The target is an HPt domain-containing protein from Reichenbachiella sp. 5M10.

Target sequence: MTSKPNMSNIQAMSRGNKTFEDALLTVVRQELPEEILVFEECIAHLRWMDAAECVHKIKHKISLLGMEEAFLRAEEYENQLKKGESFGEVEFRKLLDSMKTFLEL

Starting binder: SEEEELERKILKLARKMIRLNYRYLRIKKRGNGGDEEAVQEIRREFRKLVEEFNRLVKRLEELRRREEE

All structures and binding effects described here are computed predictions, and none has been measured in an experiment.

Round 1 makes E7Y, which is predicted to leave the stability of the complex essentially unchanged. Glu7, in the binder's first helix, has no persistent contact with the target, and tyrosine only grazes target Thr26, probably burying too little surface to matter. The starting design remains the current lead.

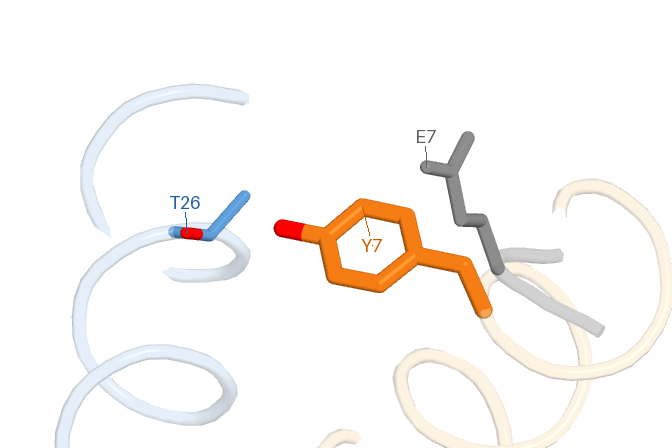
E7Y beside target Thr26, with the old side chain in gray, the new one in orange and target residues in blue. In every panel, a dashed line is a polar contact in that particular model; the description keeps to bonds found in a majority of the models.

In round 2, K29R has no clear predicted effect and is not kept. Lys29, near the end of the first helix, rests against target Phe71 and Leu72 and forms a salt bridge with Glu75. Arginine keeps the packing but loses the salt bridge, which suggests that this ion pair contributes little.

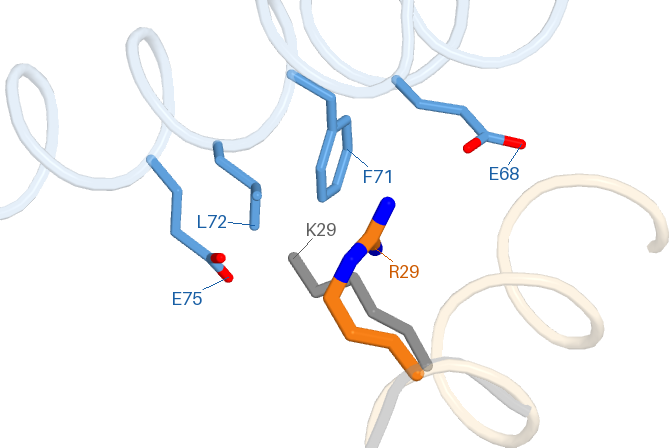
K29R with target Glu68, Phe71, Leu72 and Glu75.

Round 3 combines M17A/N54E, and the pair is predicted to stabilize the complex. In the first helix, Met17 lies against target Met13 and Phe20, whereas alanine touches only Phe20. In the second, Asn54 brushes target Asn17, and glutamate makes no lasting contact. A smaller residue at 17 may let the helix settle more comfortably, but neither edit is tested alone, so neither can take the credit. Both enter the current lead.

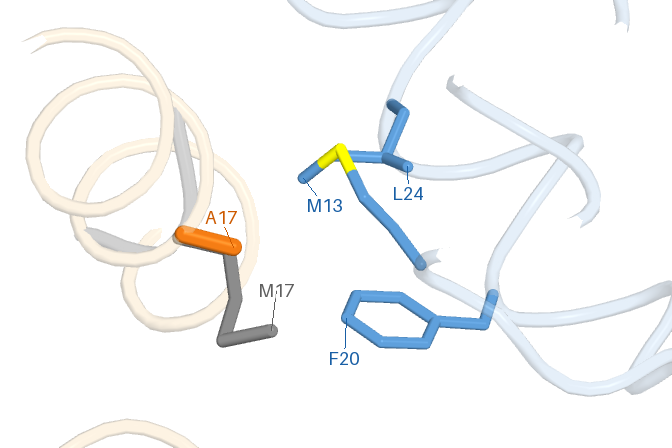
M17A with target Met13, Phe20 and Leu24.

Round 4 brings I18S/Y22I and a large predicted destabilization. Binder Ile18 sits among target Leu24, Val27, His60 and Leu64. Serine hydrogen-bonds to His60 and its backbone but no longer reaches Leu24 or Val27. One turn along, Tyr22 covers target His56, Lys59, His60 and Phe71, of which isoleucine retains only His60 and Phe71. The binder shifts, and its Leu11 and Ala14 lose contact with target Ala23. The new hydrogen bonds apparently cannot pay for the lost packing, and both edits are dropped.

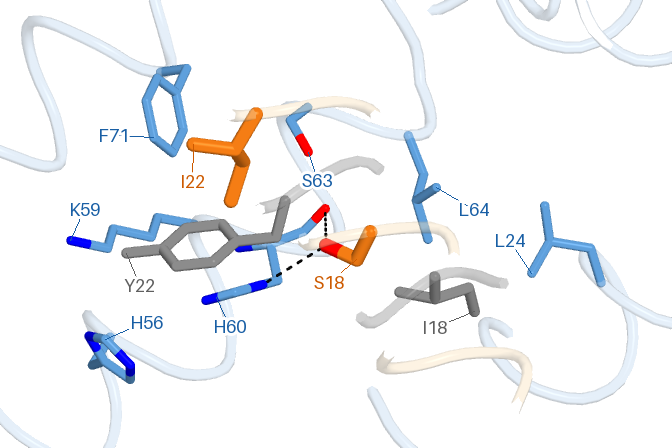
I18S/Y22I with target Leu24, His56, Lys59, His60, Leu64 and Phe71.

K29Q, in round 5, is predicted to be neutral. In the current lead, Lys29 only skims target Phe71 and Leu72, while glutamine leans on Phe71. The positive charge seems dispensable here, and the lead stays as it is.

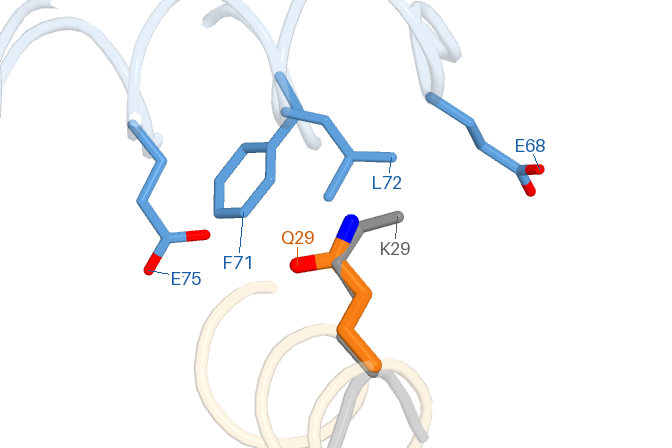
K29Q with target Glu68, Phe71, Leu72 and Glu75.

Round 6 tries R19G, with little predicted change in stability. Arg19 in the first helix makes only glancing contact with target His60, as does glycine. Glycine usually weakens a helix, but no net cost appears here. With no gain either, the edit is set aside.

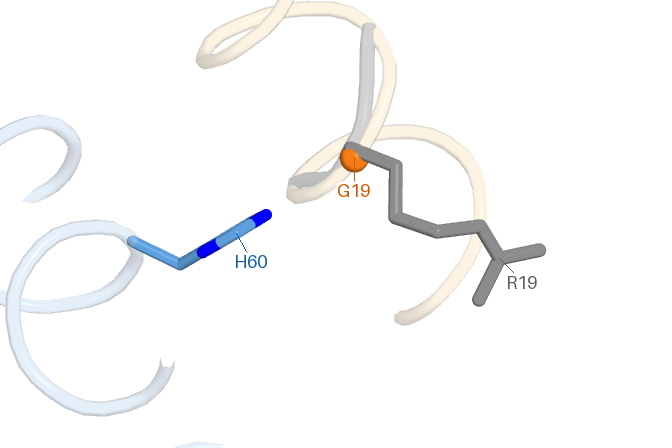
R19G near target His60.

In round 7, F46M is predicted to destabilize the complex. Phe46 projects from the binder's second helix onto target Met13 and Phe20, and methionine keeps only the Met13 contact. A flexible chain is probably a poor substitute for a ring that lies against another ring, and the edit is discarded.

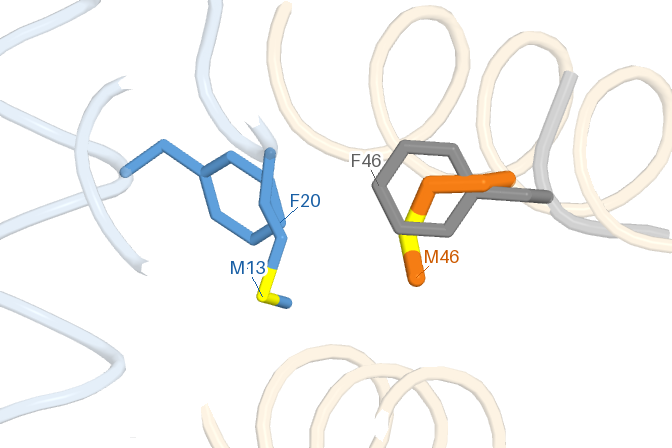
F46M with target Met13 and Phe20.

Round 8 makes F46Y, for which the prediction is a more stable complex. Tyrosine preserves the ring contact with target Phe20, and in place of packing against Met13, it hydrogen-bonds to that residue's backbone. The likely advantage is that a rigid ring presents a hydroxyl to a fixed partner while keeping the aromatic packing. This design becomes the current lead.

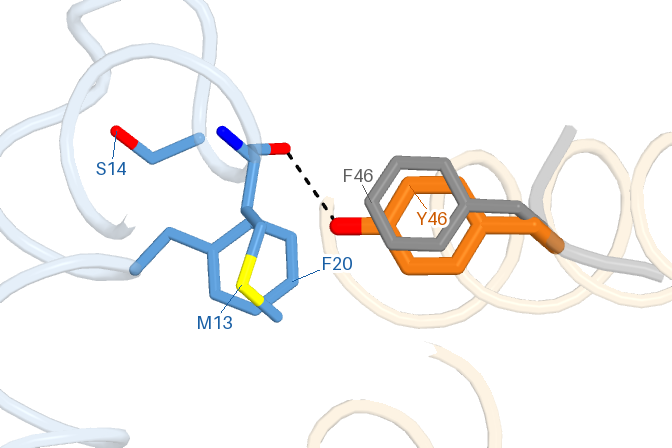
F46Y with target Met13, Ser14 and Phe20.

V50R in round 9 is predicted neither to stabilize nor to destabilize the complex. Val50, one turn beyond binder Tyr46, has only marginal contact with target Phe20. Arginine reaches the backbone of target Met13 and Ser14 with hydrogen bonds, but also lies against the target's positively charged Arg15. Repulsion, or the cost of ordering a long side chain, may offset the gain. Valine stays.

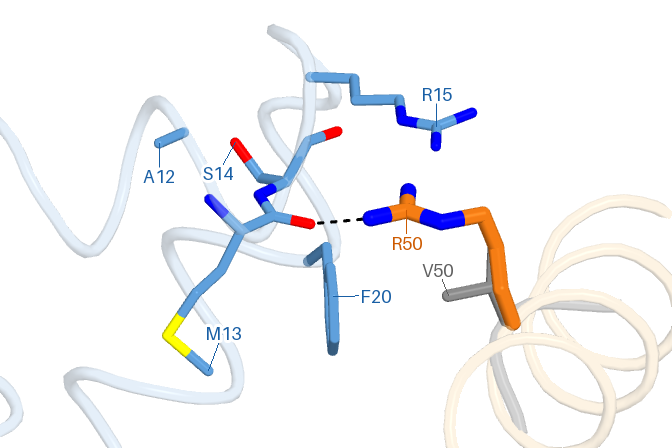
V50R with target Met13, Ser14, Arg15 and Phe20.

Round 10 tests Y46I, which is predicted to destabilize the complex. Isoleucine touches target Met13 but gives up both the backbone hydrogen bond and the contact with Phe20. Binder Leu49 now meets Phe20, while binder Ile18 loses target Leu24 and binder Asn21 loses its bond to target Asn9. As with methionine, hydrophobicity alone does not seem to replace the ring, so the current lead keeps tyrosine.

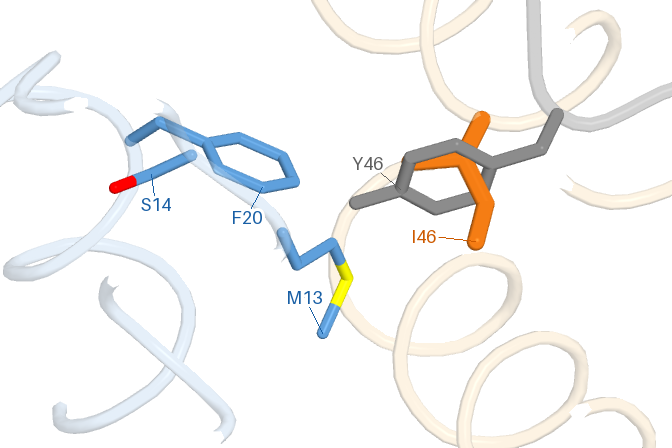
Y46I with target Met13, Ser14 and Phe20.

With K29L in round 11, predicted stability holds steady. Lysine here contacts target Phe71, and leucine adds Leu72. Nearby, binder Leu25 gains contacts with target Ser63 and Glu68, and binder Arg26 with Phe71. Charged, polar and hydrophobic residues all fare alike at 29, suggesting a permissive edge of the interface. The edit is not adopted.

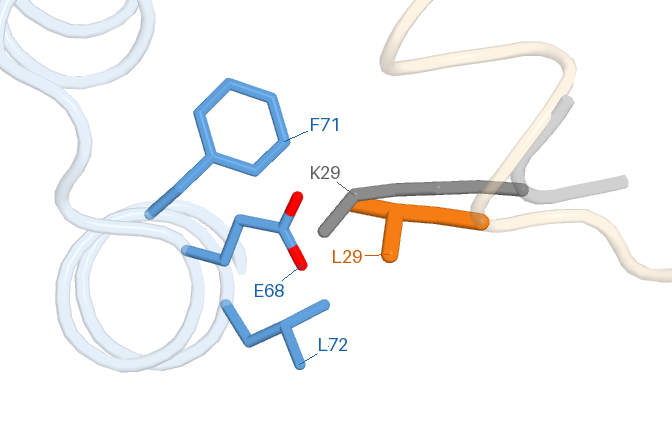
K29L with target Glu68, Phe71 and Leu72.

Round 12 makes E69Q, and no appreciable effect is predicted. Neither glutamate nor glutamine at the binder's C-terminus stays in touch with the target, so removing the charge has no evident interaction to alter. The current lead stands.

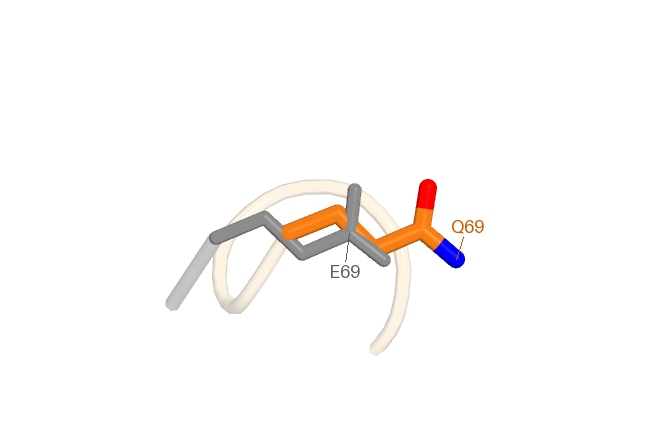
E69Q, with no target residue close enough to be drawn.

In round 13, A17V is predicted to destabilize the complex severely. Binder Ala17 touches target Phe20 alone, while valine also meets Met13 and Leu24, so the extra contacts do not themselves explain the loss. Valine branches right beside the backbone and may crowd a space that alanine fits and the flexible original methionine can bend around. It is also less suited to a helix than either. Alanine is retained.

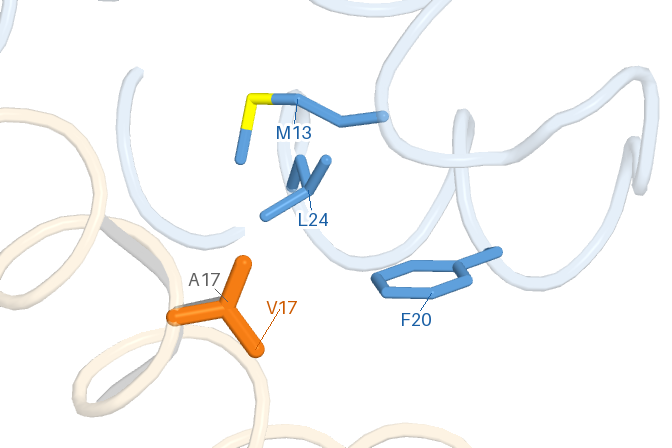
A17V with target Met13, Phe20 and Leu24.

Round 14 introduces I18Y, and the predicted complex is far less stable. Tyrosine keeps isoleucine's contacts with target Leu24, Val27, His60 and Leu64 and adds hydrogen bonds to Glu31 and Lys61. However, binder Asn21 loses its bond to target Ser63, and binder Tyr22 comes away from target His56 and Lys59. The ring probably fits this site poorly and displaces its neighbors. The edit is rejected.

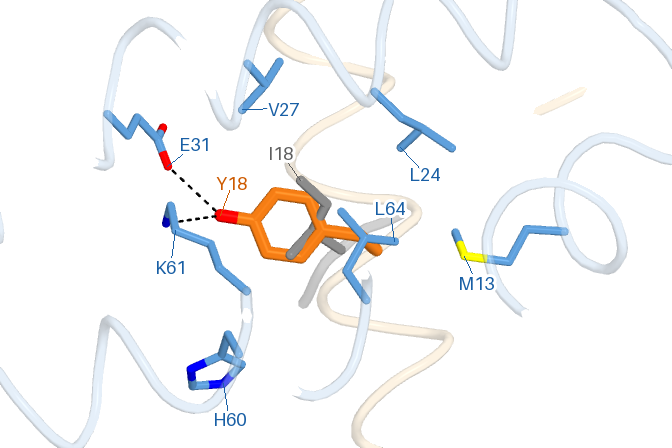
I18Y with target Leu24, Val27, Glu31, His60, Lys61 and Leu64.

N21L, in round 15, makes little difference to predicted stability. Asn21 in the first helix hydrogen-bonds to target Asn9 and Ser63 and rests on Met13. Leucine, similar in size but nonpolar, trades those bonds for packing against Asn9, Met13 and Leu64. The exchange looks roughly even, and the current lead keeps asparagine.

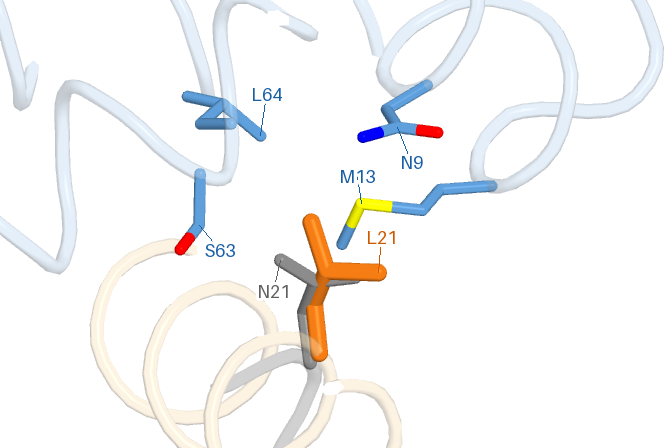
N21L with target Asn9, Met13, Ser63 and Leu64.

Round 16 makes V57Q, an edit predicted to stabilize the complex. Val57 in the second helix simply lies against target Thr19. Glutamine preserves that contact and hydrogen-bonds to both Thr19 and Asn17, which sits in a neighboring target loop. A longer side chain with an amide tip appears to match this polar patch without sacrificing packing. Gln57 joins the current lead.

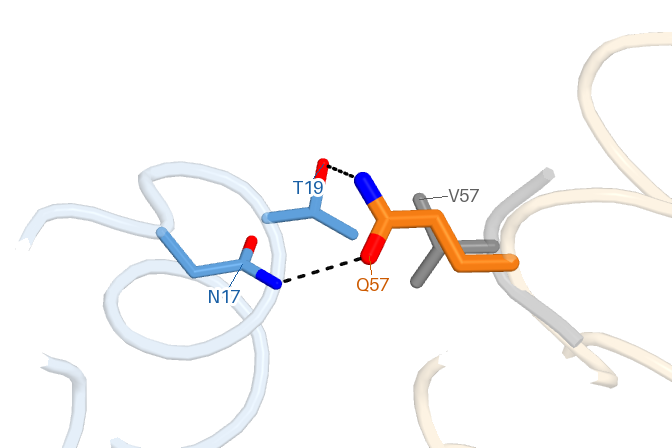
V57Q with target Asn17 and Thr19.

The pair I10V/I18L in round 17 is predicted to destabilize the complex strongly. At binder position 10, isoleucine and valine both just graze target Ala23. At 18, leucine keeps target His60 and Leu64 but loses Leu24 and Val27, and binder Phe53 also parts from target Ala23. The contacts point to position 18, where the same volume with different branching seems to fit less well, although the edits are not separated. Neither is carried forward.

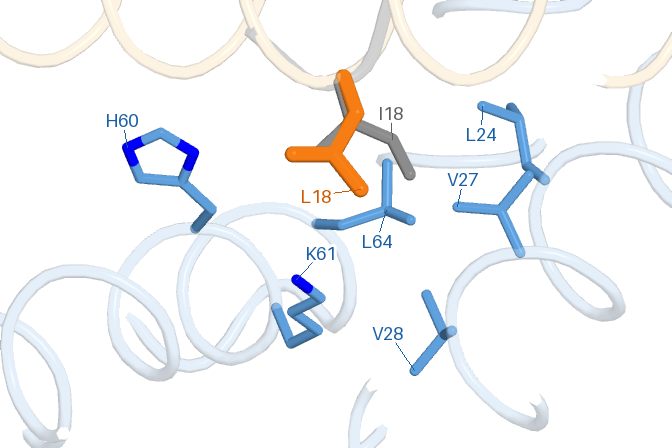
I18L with target Leu24, Val27, His60 and Leu64.

In round 18, A14L/F53L brings a steep predicted drop in stability. Binder Ala14 sits close against target Ala23 and Leu24, and leucine extends to Phe20 and Val27 as well. On the second helix, Phe53 spans target Thr19, Phe20 and Ala23, but leucine reaches only Phe20. Binder Leu11 also loses target Ala23 and Thr26, and binder Arg15 loses target Val27. Bulk at 14 may prop the helix away while the smaller residue at 53 leaves a gap, but their shares are unknown. The current lead is unchanged.

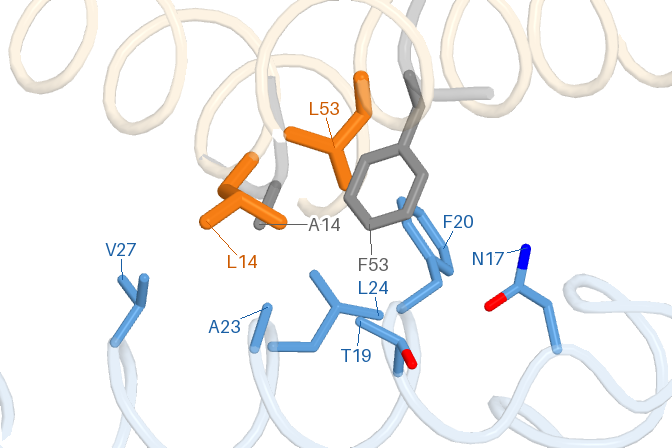
A14L/F53L with target Thr19, Phe20, Ala23, Leu24 and Val27.

Round 19 tries V50R on the lead that now carries Gln57, and the predicted effect is again negligible. Where valine skims target Phe20, arginine packs against Ser14 and Phe20 and bonds to the backbone of Met13 and Ser14, while binder Ala17 loses its Phe20 contact. No close approach to target Arg15 appears this time, so repulsion alone is unlikely to explain why arginine brings no gain. The edit is left out.

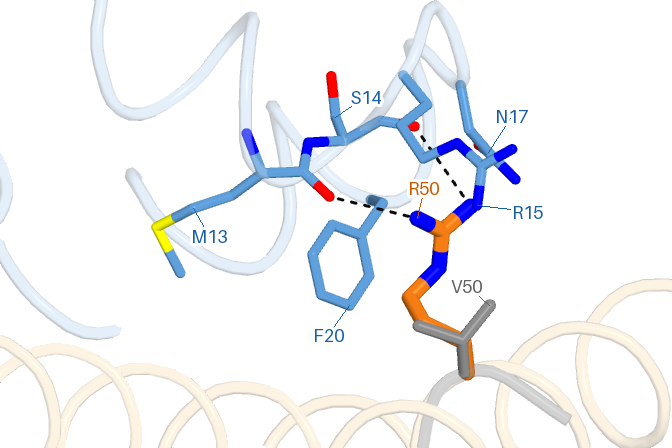
V50R with target Met13, Ser14, Arg15, Asn17 and Phe20.

The best design overall is the one from round 16, carrying M17A/F46Y/N54E/V57Q. Its interface is modelled with confidence, and it is predicted to form a much more stable complex than the starting binder.

Final binder: SEEEELERKILKLARKAIRLNYRYLRIKKRGNGGDEEAVQEIRREYRKLVEEFERLQKRLEELRRREEE

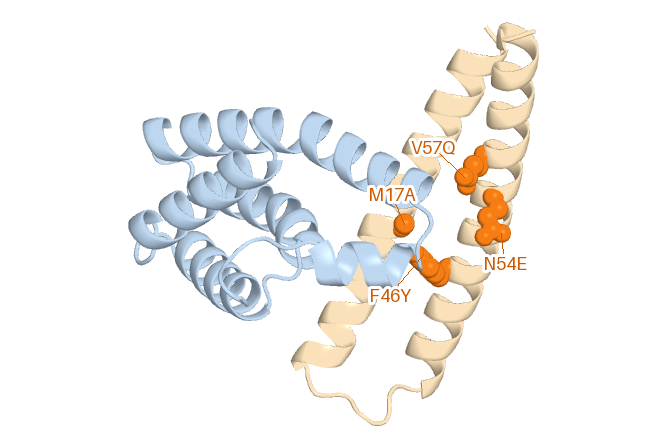
The whole final complex, with the target in pale blue, the binder in pale orange and side chains that differ from the start as orange spheres.

For this target, the predictions favor a first helix that fits closely along Phe20, Ala23, Leu24 and Val27, using binder Leu11, Ala14, Ala17 and Ile18. Isoleucine is preferred at 18, where it bridges to target His60 and Leu64, since tyrosine alone, and serine or leucine in paired edits, all fare much worse. Alanine suits 17, where valine should be avoided. The evidence for a small residue at 14 and for rings at 22 and 53 comes only from paired edits, but it supports keeping Ala14, Tyr22 and Phe53.

On the second helix, the predictions favor an aromatic residue at 46 against target Phe20, ideally tyrosine bonded to the Met13 backbone, and glutamine at 57 facing target Asn17 and Thr19. Binder position 21 accepts asparagine or leucine, and the edits tried at 7, 19, 29, 50 and 69 make little difference. Added hydrogen bonds are predicted to help only where the existing packing survives, so avoid gaining them, or any extra contacts, at the expense of the close hydrophobic fit.